# Reshaping an antibody interface against a DUF3349 protein

The target was a DUF3349 domain-containing protein from Planctomycetota, and the sequence used may represent just one of its domains.

Target sequence: MADDKTPEGNEVPDGAAGFPLIPPELGVHPLLLAVLHAYVFLDGSEPNIVNPAAADEAMEYLITYLQRLGGAELRRVKEDLATLAAFGKDEGWPKHAVRFLQDFLNANEIGRTP

The binder was an antibody Fv with this starting sequence: VH: EVKLEESGGGLVQPGGSMKLSCAASGFTFSDFWMDWVRQSPEKGLEWVAEIRDKKNGYAIHYAESVKGRFTVSRDDSKSSVYLQMNSLRAEDTGIYYCSGFPEDYWGQGTLVTVSA VL: QVVLTQSPGIMSASPGEKVTITCSASSSIYAIYWFQQKPGTSPKLWIYSTKNLASGVPARFRGSGSGTSYSLTISRMEAEDAATYYCQQETQYPYTFGGGTKLEIK

The site lay mainly between target residues K89 and N108, a mostly helical stretch interrupted by a loop at G92, W93 and P94. It mixed basic side chains (K89, K95, R99) with acidic ones (D90, D103).

Antibody residues carry H: for the heavy chain or L: for the light chain, and target residues have no prefix. Numbering runs sequentially along each chain and follows no antibody scheme. All structures and outcomes here were predicted, with no affinity measurements behind them.

## The heavy-chain loops, from K89 to K95

Round 1 tested H:D35->Y in CDR-H1, where the aspartate formed a salt bridge with K95. The modelled interface improved, and the substitution was kept. The tyrosine lay against K95 and hydrogen-bonded to it. Nearby, H:R52 gained a hydrogen bond to the W93 backbone, while H:E50 lost its salt bridge with K95. Lysine has a long hydrocarbon stem beneath its charge, so an aromatic ring may be a workable alternative to an acidic partner.

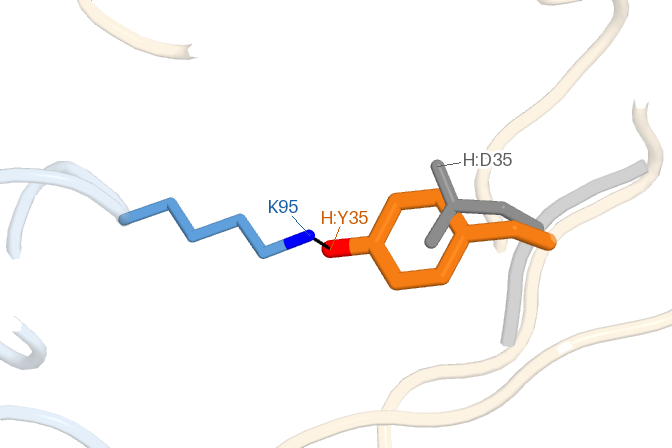
H:D35->Y beside K95, with the old side chain in gray, the new one in orange and the target in blue. The close-ups each come from a single predicted structure, whose polar contacts are dashed; the discussion ignores those that don't recur across predictions.

In round 2, H:R52->I replaced the CDR-H2 arginine that hydrogen-bonded to the backbone of G92 and W93. The variant was predicted to bind far worse than the best design so far. Isoleucine found no stable contact with the target, probably because it is short and its side chain cannot donate hydrogen bonds.

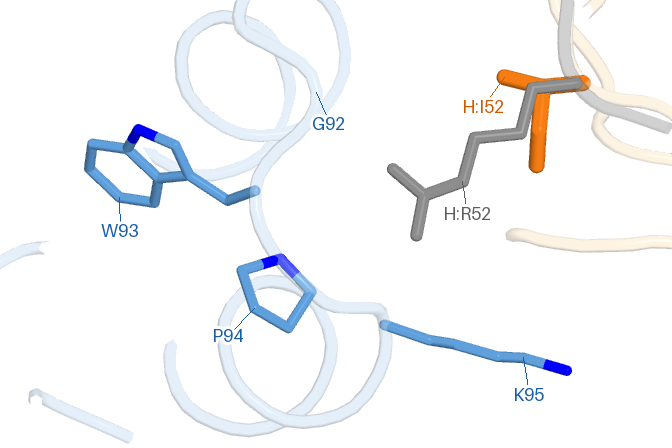
H:R52->I with target residues G92, W93, P94 and K95.

Round 3 put an aromatic ring in place of the same loop-binding arginine, with H:R52->F. The modelled interface deteriorated sharply. Phenylalanine made no lasting target contact either, and the hydrogen bond from H:Y35 to K95 disappeared. Together, the two rounds suggested that hydrophobic bulk could not replace a long side chain able to bond with the loop's carbonyls.

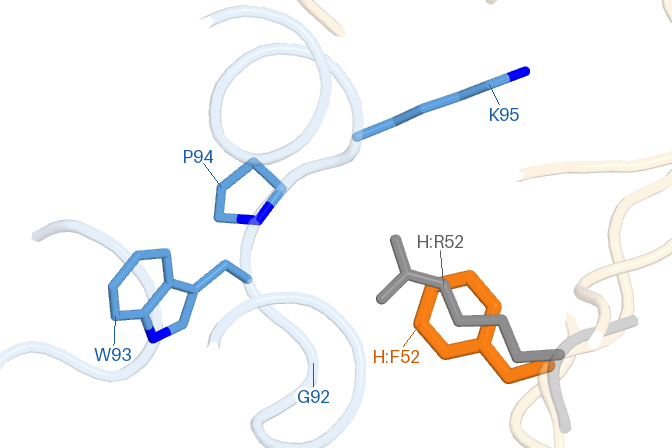
H:R52->F with the target segment from G92 to K95.

Round 4 moved to CDR-H3 with H:P102->K, removing a proline that rested against K89. Predicted binding was worse, so the proline stayed. The lysine made a backbone hydrogen bond to Q102 but gave up the K89 contact. Losing that contact, or the rigidity proline gives a loop, may have outweighed the new bond.

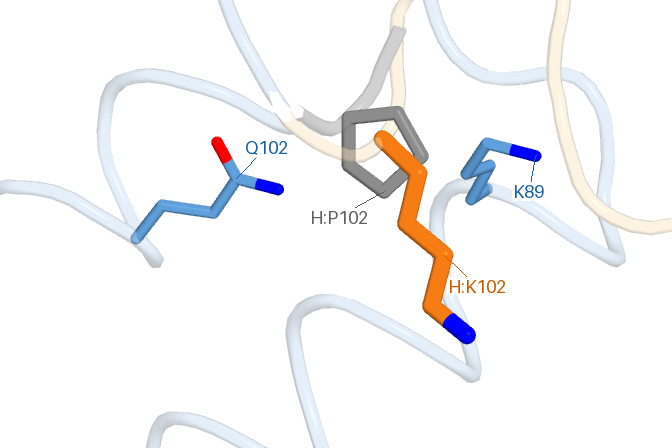
H:P102->K with target residues K89 and Q102.

## The light chain along the K95 to N108 helix

The substitution in round 5 was L:Y33->R, at a CDR-L1 tyrosine that leaned on R99. The modelled interface was about as good as before, and the arginine was not adopted. It placed a positive charge near R99, and L:S49 lost its hydrogen bond to D103, while L:N52 traded a backbone bond to A107 for one to N106. The contacts did not explain why this cost so little.

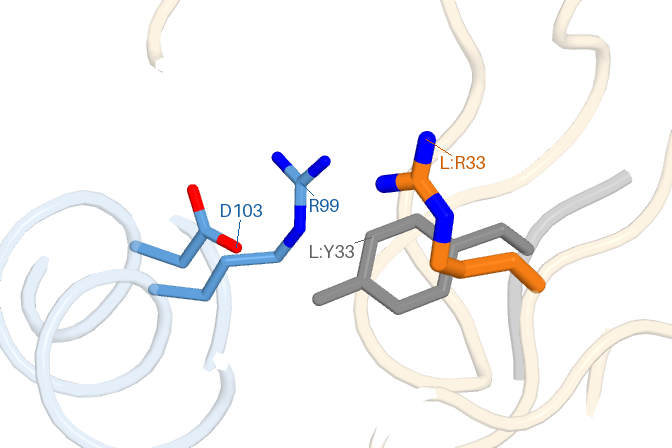
L:Y33->R with target residues R99 and D103.

Round 6 tried L:Y95->K in CDR-L3, where the tyrosine sat against the target's K95. This design was predicted to bind far worse and was dropped. No reliable bound arrangement emerged, so its contacts could not be read. One plausible cause was the exchange of an aromatic neighbour of K95 for a repelling positive charge.

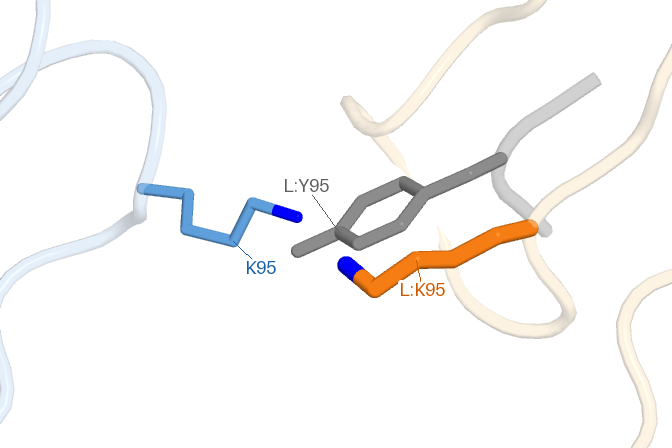
L:Y95->K with the target's K95.

In round 7, L:Y48->T altered a framework tyrosine that contacted D103 and hydrogen-bonded to N106. Predicted binding improved, and the threonine joined H:Y35 in the best design so far. Both L:T48 and L:N52 now hydrogen-bonded to D103, and L:K51 settled against A107. The smaller side chain may have let the adjacent CDR-L2 fit the helix better.

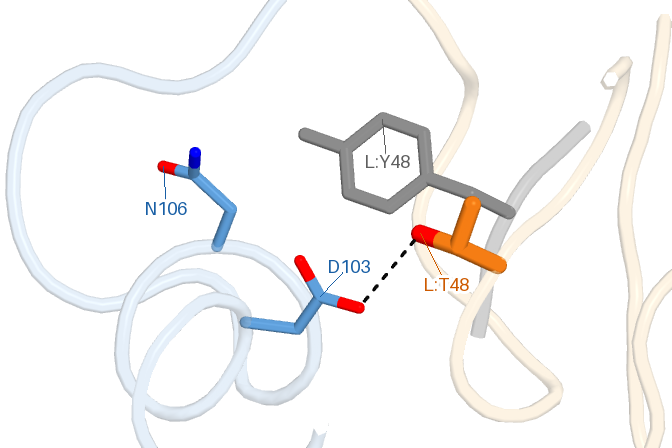
L:Y48->T with target residues D103 and N106.

## The partners of K95 and D103

Round 8 restored the starting aspartate with H:Y35->D, removing the ring that lay along K95. Predicted binding was essentially unchanged, and the tyrosine was retained. H:D35 and H:E50 both regained salt bridges with K95, while L:E90 lost its own. The tyrosine's earlier advantage thus appeared to depend on the rest of the design.

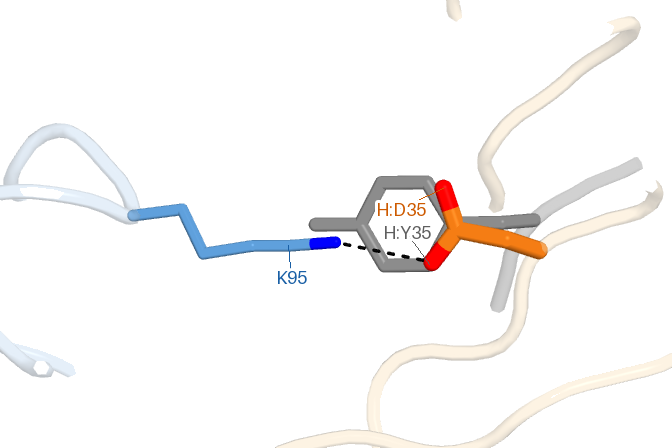
H:Y35->D beside target residue K95.

Round 9 applied L:T48->L to the threonine that hydrogen-bonded to D103. The modelled interface held level, so threonine stayed. Leucine only grazed R99 and D103. Since it did about as well without the hydrogen bond, the gain in round 7 probably owed more to removing the tyrosine than to adding that bond.

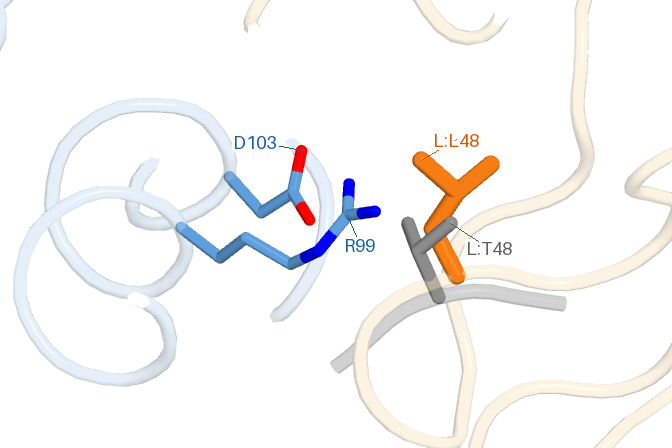
L:T48->L with target residues R99 and D103.

In round 10, H:Y35->F took the hydroxyl off the ring that touched K95. The variant was predicted to bind about equally well and was not carried forward. Phenylalanine lay against K95 just as tyrosine had, suggesting that the hydroxyl contributed little at this stage.

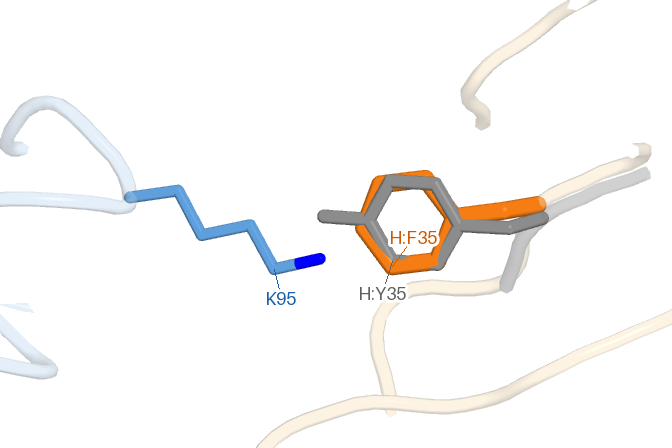
H:Y35->F beside target residue K95.

## The CDR1 and CDR2 loops of both chains

Round 11 tested H:D31->T at a CDR-H1 residue that made a backbone hydrogen bond with K89. There was no appreciable change in predicted binding, and the aspartate remained. Threonine preserved the bond, which apparently did not depend on an acidic side chain.

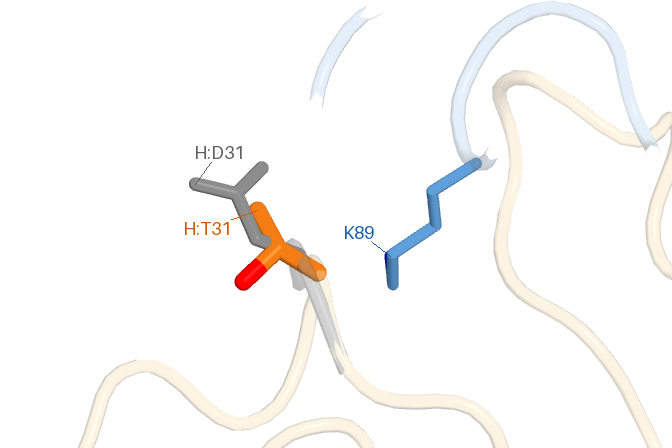
H:D31->T beside target residue K89.

Round 12 returned to the tyrosine resting on R99, this time with L:Y33->N. The modelled interface improved, making this the best design so far. Asparagine only brushed R99, and L:N52 recovered a hydrogen bond to the A107 backbone. Close contacts were lost between H:F101 and K89 and between L:E90 and R99. These changes did not clearly explain the gain, although a small, neutral residue may have suited the space beside R99 better than tyrosine or arginine.

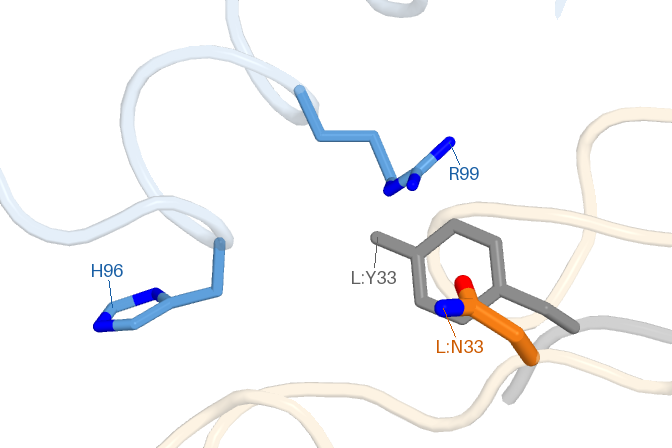
L:Y33->N with target residues H96 and R99.

In round 13, H:K55->H replaced a CDR-H2 lysine that lay against D90 and formed a salt bridge with it. Predicted binding stayed much the same, and the lysine was kept. Histidine still touched D90 but formed no salt bridge, implying that this charge pair added little.

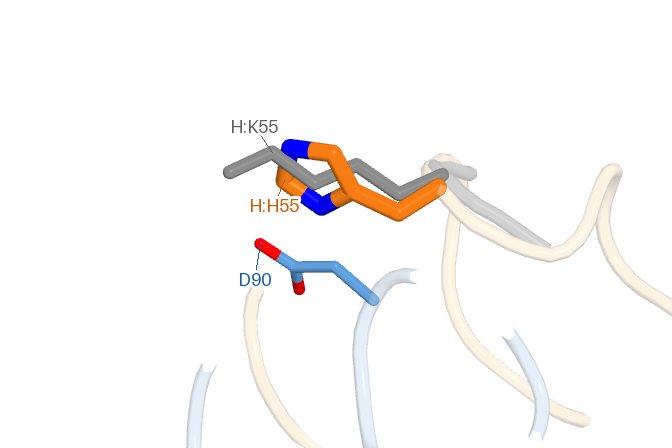
H:K55->H beside target residue D90.

Round 14 introduced L:L53->I in CDR-L2, where the leucine had only marginal contact with N106. The modelled interface neither improved nor deteriorated appreciably, so leucine remained. The isoleucine made a backbone hydrogen bond with N106, while H:F101 lost contact with Q102. The two effects may have been small or may have cancelled out.

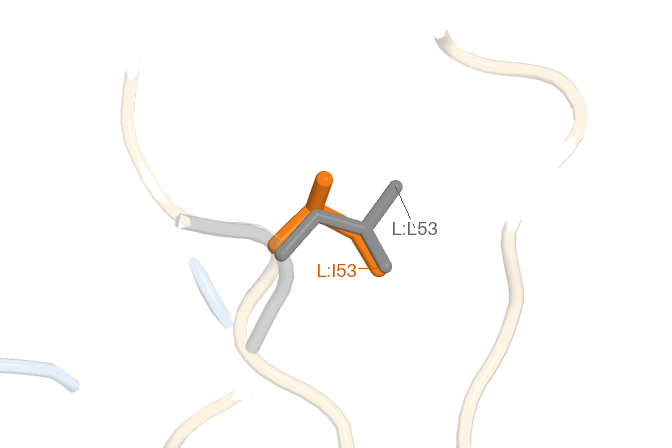
L:L53->I, with no target residue near enough to be drawn.

Round 15 repeated H:Y35->D, now alongside L:N33, again removing the ring next to K95. The variant was predicted to bind about as well as the best design so far, which kept its tyrosine. Salt bridges from H:D35 and H:E50 to K95 returned, but H:N56 lost its bond to the D90 backbone and H:F101 lost contact with Q102. Charge pairing and aromatic contact again seemed to be comparable ways of holding K95.

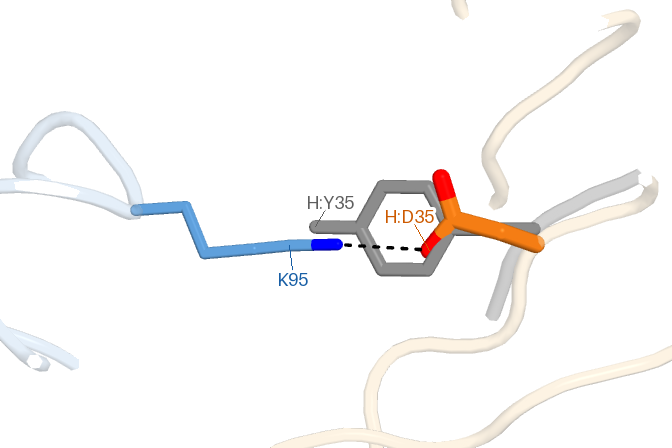
H:Y35->D with K95 of the target.

## The whole interface

The best design overall combined H:D35->Y + L:Y48->T + L:Y33->N. It was predicted to bind far better than the starting antibody, and its interface was modelled with confidence.

Final sequence: VH: EVKLEESGGGLVQPGGSMKLSCAASGFTFSDFWMYWVRQSPEKGLEWVAEIRDKKNGYAIHYAESVKGRFTVSRDDSKSSVYLQMNSLRAEDTGIYYCSGFPEDYWGQGTLVTVSA VL: QVVLTQSPGIMSASPGEKVTITCSASSSIYAINWFQQKPGTSPKLWITSTKNLASGVPARFRGSGSGTSYSLTISRMEAEDAATYYCQQETQYPYTFGGGTKLEIK

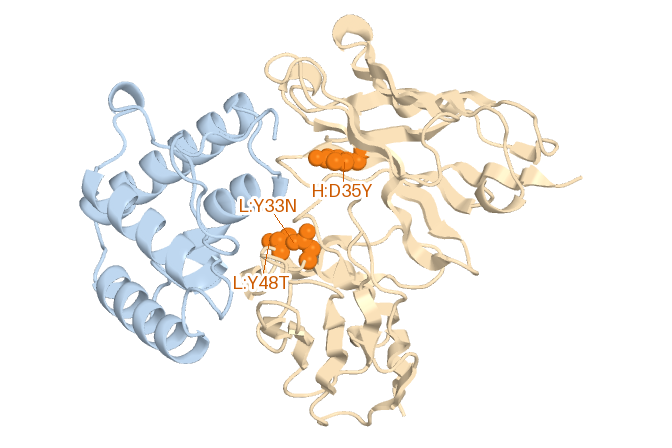
The final complex, with the target in pale blue, the binder in pale orange and the side chains changed from the start as orange spheres.

The predictions favored a binder that gripped the target's loop backbone and surrounded K95. Arginine at H:52 supplied the reach and the hydrogen bonds for G92 and W93. K95 sat among H:W33, H:Y35, H:F101 and L:Y95, with L:E90 as its charge partner, although phenylalanine or aspartate served about equally at H:35 in later designs. Beside K89, proline was preferred to lysine at H:102. Salt bridges from H:D53 to K89 and from H:D104 and L:E90 to R99 were also present, but their importance went untested.

Along the helix, the predictions favored side chains smaller than tyrosine: asparagine at L:33 and threonine or leucine at L:48, with polar L:S49 and L:N52 bonding to D103. Positions H:31, H:55 and L:53 each tolerated the one alternative tried. The changes they argued against most strongly were a hydrophobic residue in place of H:R52 and a lysine in place of L:Y95.